# A nanobody against a stress responsive A/B barrel domain

The starting design is a nanobody that lies across a helix and a neighbouring strand of a stress responsive A/B barrel domain protein from Solobacterium. All structures and binding changes described here are computed predictions rather than observations.

Target sequence: MIRHIVMFKLQAENHEESLKEAVTLAKTLTGLEEVASGEVVCNHKDADPTNYDFALVFDFVSFAALGAYQVHPEHLKLKALLKDKIQARSCVDYEI

Starting design: QVQLVESGGGLVQAGGSLRLSCAASGFTYDDYIDAWFRRAPGKEREFVAAISSDGDTTYYTDSVKGRFTISRDHAKNTVSLQMNSLRPEDTAVYYCARIVDPDGDSAVRLKLYWGQGTRVTVSA

Backbone model:
């Protein structure tokens, strides 16, 4: 099982609206057959506001499934949606 | 016991319309997303449309934008998919799904509930 963690920092403009939209779309990606399971988490309102705003923690049965997910049209739509709305993105993949 | 039941599928000519409905029962969560997915013959399941529990946030896959509309009826506890200008490539089994964050603290894996599916066939 491969765990894929990706974190996003969003632009300040329309932040609340952008966060809601991104989180909604990210949660629907858990319905793709390539995704074994997932969660979408937000930075806590009481946490350091300079932290990343939200993260996806998705599990895949293999690196092949992760690779198929990364080029999946719906995942590419998430990337396109976020293209002008993110400041930063960080990712780690590891075996669990 | 939670349940999702789809209805409204059928056979329709290209250019026609159908309205799918999904009745939800037994759910106690306040924070969820309802979605439609579809599986065409010989293809993987793909996302179609989603709506937040309050109805304020919707999202559509590009191939259905402007033709399909997802909506929520709070009084009937249903989510619907109005499908207009149907094309043969829209032929699929359509599944209703509810995506739930069980704890609300978001440290718990998302849980997906699926309906049984309703078949839509669009003839040329």
């Amino acid at each position: 099982m491969i765990r894929h963690i990706v974190m996003f920092k969003l632009q300040a403009e329309n932040h609340e609206e952008s966060l809601k939209e991104a989180v909604t779309l990210a949660k629907t990606l858990t319905g793709l057959e390539e995704v074994a399971s997932g969660e979408v988490v937000c930075n806590h309102k009481d946490a350091d506001p300079t932290n990343y705003d939200f993260a996806l923690v998705f599990d895949f049965v293999s690196f092949a499934a992760l690779g198929a997910y990364q080029v999946h049209p719906e995942h590419l739509k998430l990337k396109a949606l976020l293209k002008d709305k993110i400041q930063a993105r960080s990712c780690v993949d590891y075996e669990i | 016991q939670v349940q999702l039941v789809e209805s409204g599928g059928g056979l329709v000519q290209a250019g026609g319309s159908l309205r799918l409905s999904c009745a939800a029962s037994g759910f106690t969560y306040d924070d969820y997303i309802d979605a439609w997915f579809r599986r065409a013959p010989g293809k993987e399941r793909e996302f179609v449309a989603a709506i937040s529990s309050d109805g304020d946030t919707t999202y559509y896959t590009d191939s259905v934008k402007g033709r399909f509309t997802i909506s929520r009826d709070h009084a009937k506890n249903t989510v619907s998919l109005q499908m207009n200008s149907l094309r043969p490539e829209d032929t699929a089994v359509y599944y209703c799904a509810r995506i739930v964050d069980p704890d609300g603290d978001s440290a718990v894996r998302l849980k997906l509930y699926w309906g049984q599916g309703t078949r839509v066939t669009v003839s040329a």

Residues are numbered sequentially along each chain, not by an antibody scheme. The binder's CDR1 and CDR2 loops rest on the target helix running from Lys20 to Gly31. CDR3 reaches from that helix to the target strand carrying Ser37, Gly38 and Glu39, while the framework meets target Gly31, Glu33, Glu74 and Lys77.

## CDR3 at the target's strands

Binder Arg109 forms salt bridges with target Glu39 and Asp59 and hydrogen bonds with Ser37 and Val57, while lying near the target's positively charged Arg3. What does R109H do?

Prediction: The mutant comes out far behind the start, with no reliable bound pose. Histidine is shorter and mostly neutral, so it probably cannot replace arginine's pairing with the acidic residues.

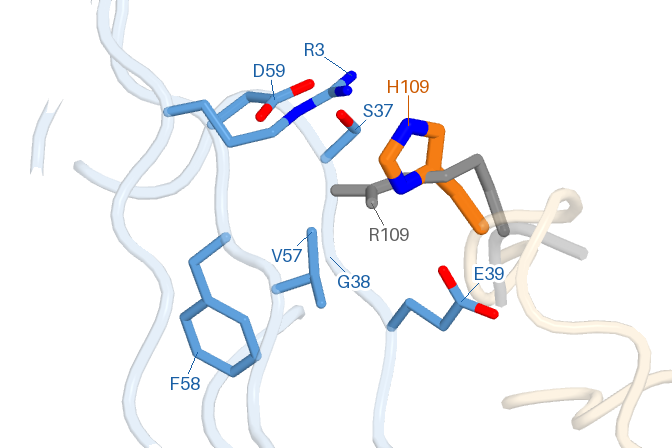
R109H is shown near target Ser37, Glu39 and Asp59, with the old side chain gray, the new one orange and target residues blue. Each close-up shows one of several predicted models, with close polar atoms joined by dashes; the text counts only contacts that most of the models share.

How does R109Y fare, with tyrosine replacing the same arginine at target Glu39 and Asp59?

Prediction: It falls far behind the start and cannot be placed with confidence. Tyrosine can donate a hydrogen bond, but lacks the positive charge this site appears to favor.

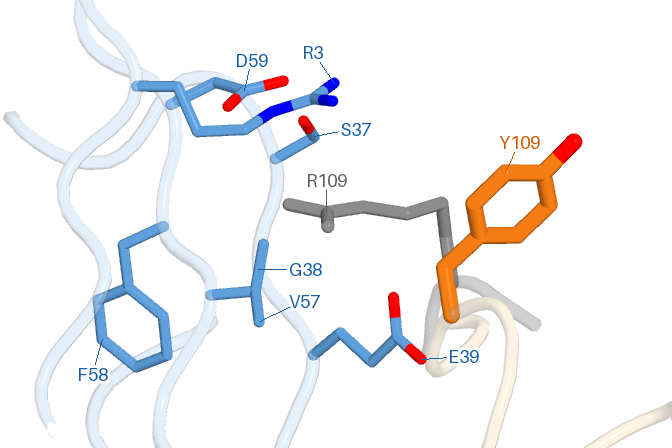
R109Y is shown with target Ser37, Glu39 and Asp59.

## Along the target helix

Binder Ile33, in CDR1, rests against target Thr24 and Lys27. What follows from I33N?

Prediction: This mutant comes out far behind the start, and its position on the target is uncertain. A polar amide is likely a poor partner for threonine's methyl group and lysine's hydrocarbon stem.

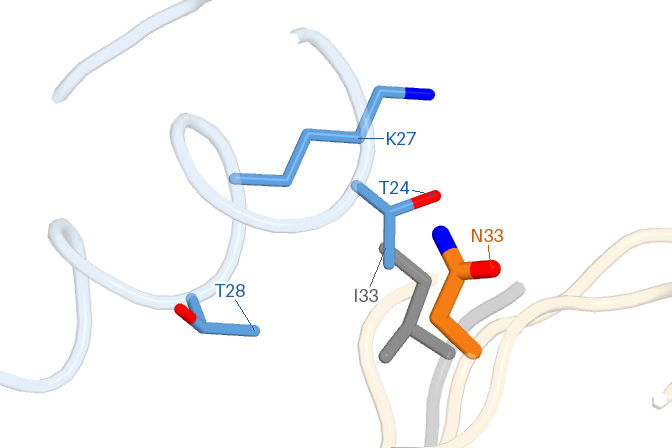
I33N is overlaid on the earlier design's pose, beside target Thr24, Lys27 and Thr28.

Binder Leu112, in CDR3, leans on target Thr30. Where does L112P rank?

Prediction: It ranks far behind the start, without a dependable pose. Proline restricts the backbone and has less reach than leucine, so it may both distort the loop and give up the contact.

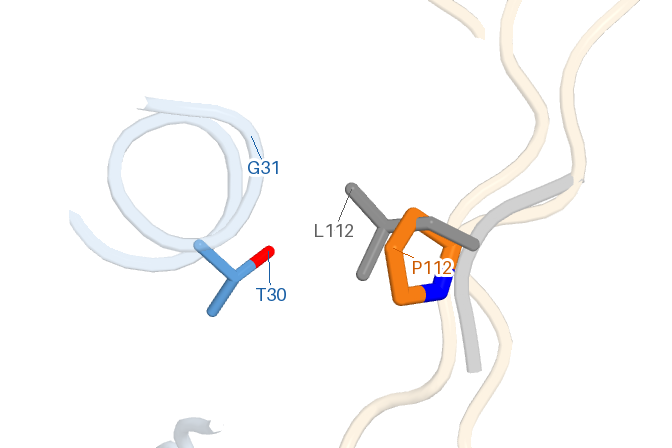
L112P is shown beside target Thr30 and Gly31.

Binder Asp31, in CDR1, only grazes target Lys27. What is the effect of D31P?

Prediction: The substitution puts the design far behind the start, and no convincing pose emerges. So faint a contact hardly explains this, though proline may reshape CDR1, or the negative charge near the lysine may matter.

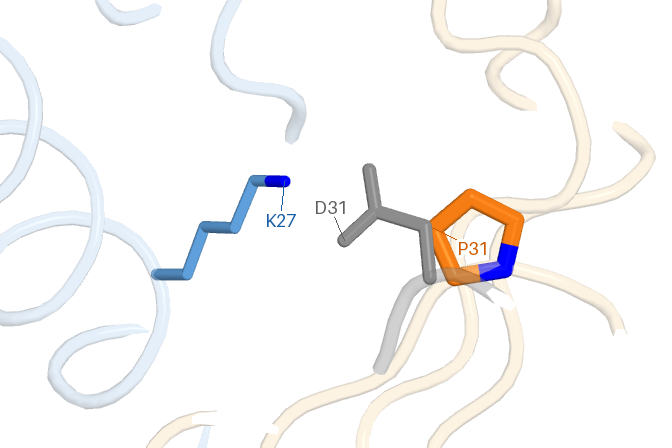
D31P is overlaid on the earlier design's pose, near target Lys27.

What about D31Y/I33N, which replaces both the aspartate near target Lys27 and the isoleucine against Thr24 and Lys27?

Prediction: The pair comes out far behind the start, with no trustworthy placement. I33N alone already carries a large penalty, so the tyrosine's own effect is unknown.

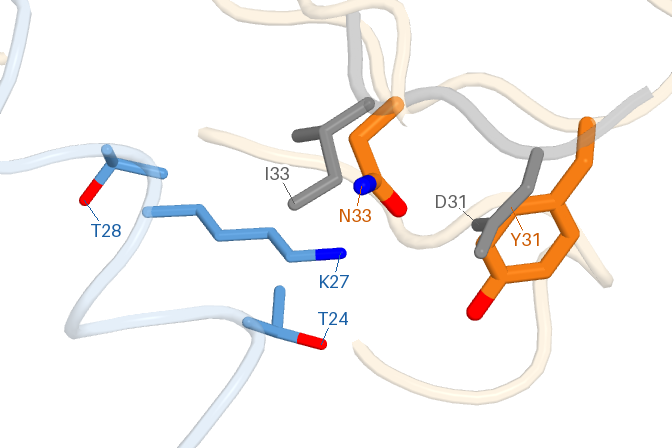
D31Y/I33N is overlaid on the earlier design's pose, with target Thr24, Lys27 and Thr28.

Binder Thr57, in CDR2, touches target Thr24. How does T57I compare with the start?

Prediction: It comes out ahead and becomes the best design so far. Ile57 contacts target Lys20 and Glu21 as well as Thr24, suggesting that a larger nonpolar side chain covers their carbon-rich portions better. Elsewhere, binder Asp31 gains a salt bridge to target Lys27, binder Ile33 and Ala50 replace Phe47 against target Thr28, and binder Trp114 loses contact with target Gly31.

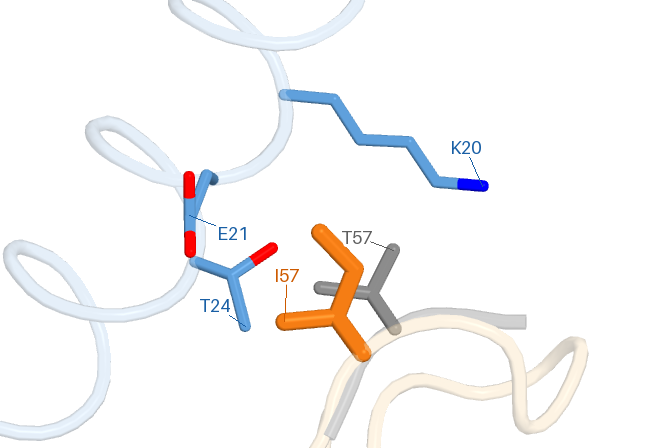
T57I is shown with target Lys20, Glu21 and Thr24.

## CDR3 between helix and strand

With T57I in place, binder Ile99 touches target Thr28. Binder Leu110 sits among target Lys27, Thr30, Gly38 and Glu39, sharing a backbone hydrogen bond with Gly38. What does I99W/L110T do?

Prediction: The mutant lands far behind the best design so far, its pose unresolved. Tryptophan may crowd the helix and threonine may underfill leucine's space, but their effects cannot be separated.

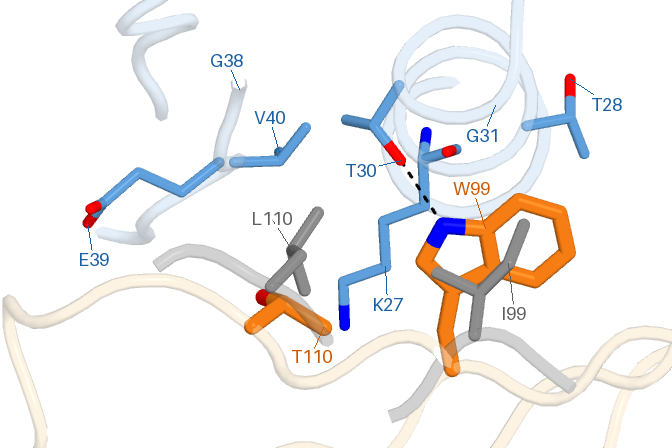
I99W/L110T is shown with target Lys27, Thr28, Thr30, Gly38 and Glu39.

Binder Arg109 still pairs with target Glu39 and Asp59. How does R109V fare?

Prediction: It comes out far behind the T57I design, with no reliable placement. Valine's short hydrocarbon side chain offers neither charge nor hydrogen bonds, which probably accounts for the drop.

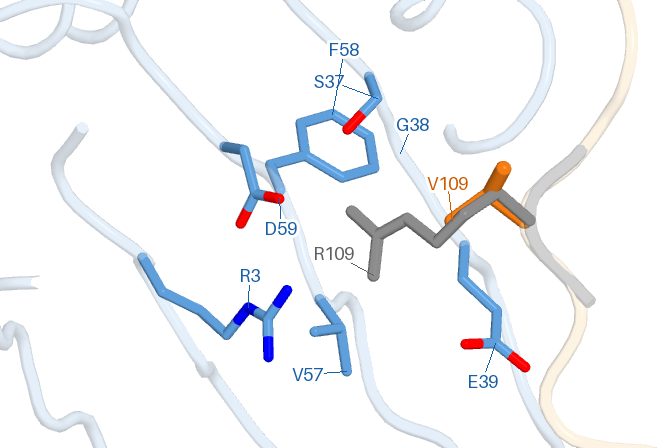
R109V is shown near target Glu39, Val57 and Asp59.

Next door, binder Val108 just brushes target Glu39. What happens with V108G?

Prediction: The mutant moves ahead, making T57I/V108G the best design so far. Gly108 also scarcely meets Glu39, while binder Phe47 regains target Thr28 and binder Ile33 loses it. These contacts do not explain the gain.

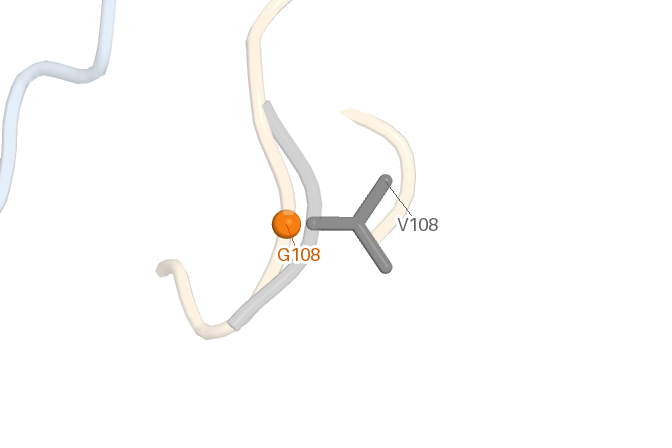
V108G is shown with no target residue close enough to be drawn.

Binder Leu112 still rests on target Thr30. Where does L112T rank?

Prediction: It comes out behind the best design so far. Thr112 hardly reaches Thr30, and binder Leu110 loses its packing against target Gly38. As with proline, the loss of leucine's nonpolar reach is a plausible cause.

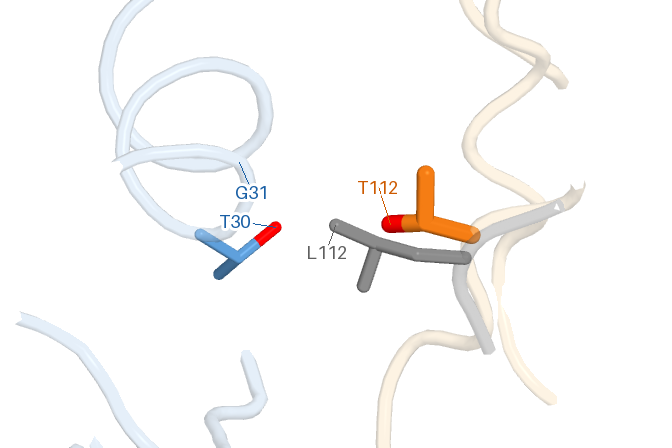
L112T is shown beside target Thr30 and Gly31.

In T57I/V108G, binder Arg109 bonds to target Ser37, Glu39, Val57 and Asp59. What does R109H do in this setting?

Prediction: The mutant finishes far behind that design. His109 only lies against target Gly38, without arginine's salt bridges or hydrogen bonds, and binder Asp31 loses its bridge to target Lys27. This supports the inference that the site needs both length and positive charge.

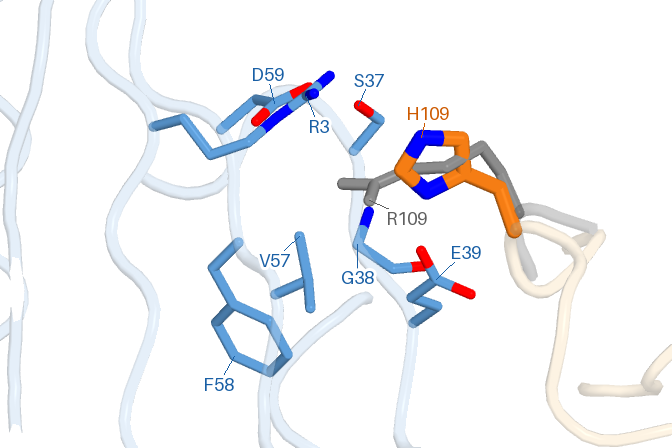
R109H is shown with target Ser37, Gly38, Glu39 and Asp59.

## The CDR loops across the helix and strand

Binder Tyr59, in CDR2, contacts target Leu25, while binder Gly108 skims target Glu39. How does Y59L/G108F compare?

Prediction: The pair comes out ahead, and both substitutions join T57I in the best design so far. Leu59 meets target Thr24 and Leu25, Phe108 lies against target Glu39, and binder Ile33 recovers target Thr28. Added packing probably helps, but neither substitution can be credited alone.

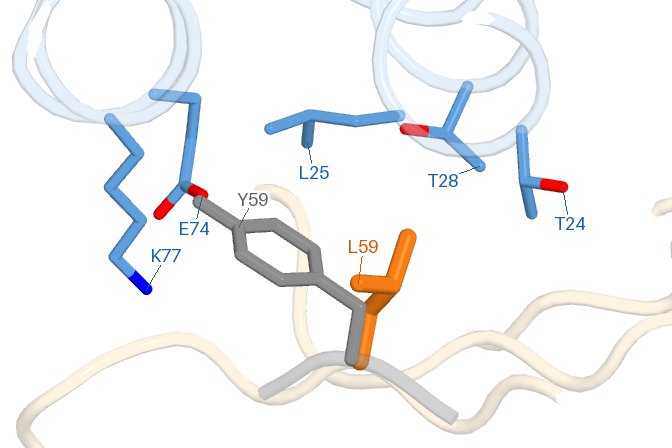
Y59L is shown with target Thr24, Leu25, Thr28, Glu74 and Lys77.

Binder Ile33 now touches target Thr24, Lys27 and Thr28. What is the effect of I33V?

Prediction: The mutant comes out about level, and Ile33 stays. Val33 keeps Thr24 and Lys27 but loses Thr28, while binder Ile99 picks up target Lys27. Alongside I33N, this suggests that nonpolar character matters more here than exact size.

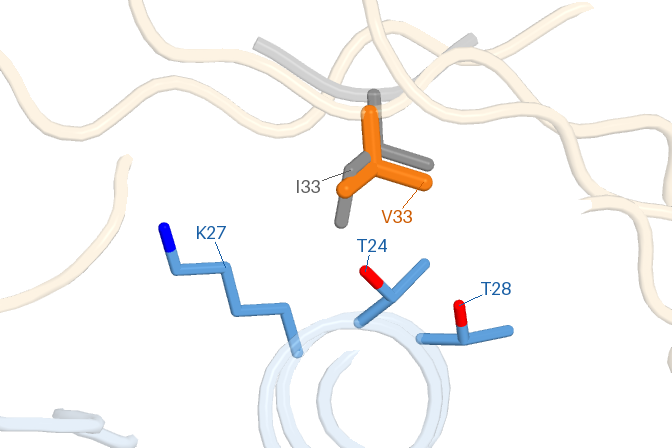
I33V is shown beside target Thr24, Lys27 and Thr28.

Binder Leu59 sits against target Thr24 and Leu25. What follows from L59W?

Prediction: Tryptophan leaves the mutant far behind the best design so far. Trp59 keeps Leu25 and reaches target Lys77, but gives up Thr24. Its large, rigid ring may fit the helix less well than leucine does.

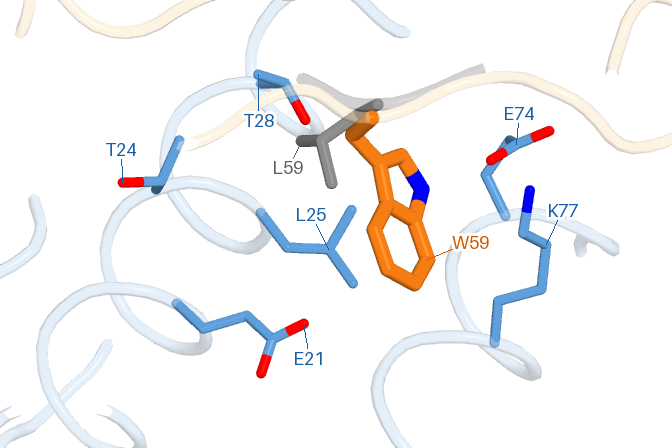
L59W is shown with target Thr24, Leu25 and Lys77.

Binder Ile57 covers target Lys20, Glu21 and Thr24. How does I57N fare?

Prediction: It comes out far behind the best design so far. Asn57 retains only Thr24. Binder Asp31 and Asp54 lose their respective salt bridges to target Lys27 and Lys20, and binder Ile33 leaves target Thr28. With threonine and asparagine both trailing isoleucine, this position seems to prefer a nonpolar side chain.

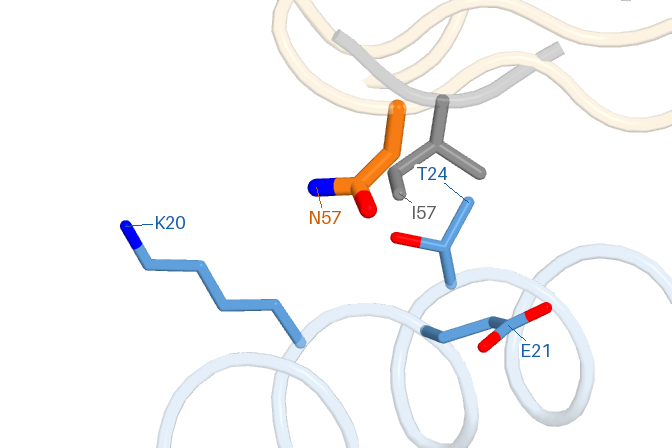
I57N is shown with target Lys20, Glu21 and Thr24.

## The whole interface

The best design overall differs from the start by T57I/Y59L/V108F. It comes out far ahead of the start in the prediction, and its interface is modelled with moderate confidence.

Final design: QVQLVESGGGLVQAGGSLRLSCAASGFTYDDYIDAWFRRAPGKEREFVAAISSDGDITLYTDSVKGRFTISRDHAKNTVSLQMNSLRPEDTAVYYCARIVDPDGDSAFRLKLYWGQGTRVTVSA

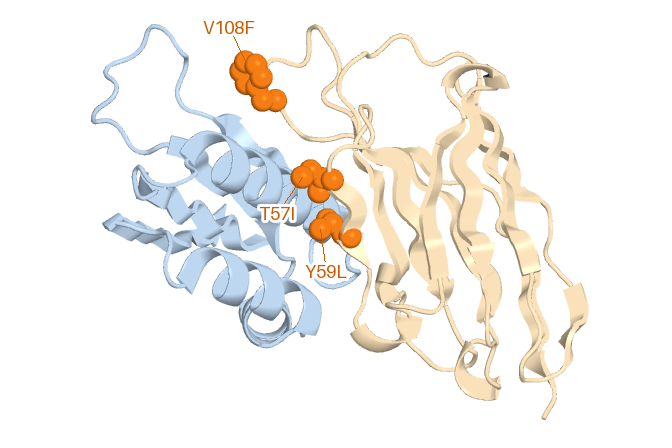
The final complex is shown with the target pale blue, the binder pale orange and the side chains that differ from the start as orange spheres.

At the target's strands, the predictions favor arginine at binder position 109, reaching target Glu39 and Asp59. Histidine, tyrosine and valine all fall far behind. Beside it, the best design keeps Leu110 between helix and strand, although that residue is never varied alone. Binder position 108 looks more permissive: glycine comes out ahead of valine, and phenylalanine is accepted together with Leu59.

Along the target helix, the predictions favor aliphatic binder side chains: isoleucine or valine at 33, isoleucine at 57, leucine at 112 and, less certainly, leucine at 59. Around them, binder aspartates pair with target Lys20 and Lys27 in the model. The predictions argue against asparagine at binder positions 33 and 57, threonine at 112, tryptophan at 59, proline at 31 or 112, and the I99W/L110T combination.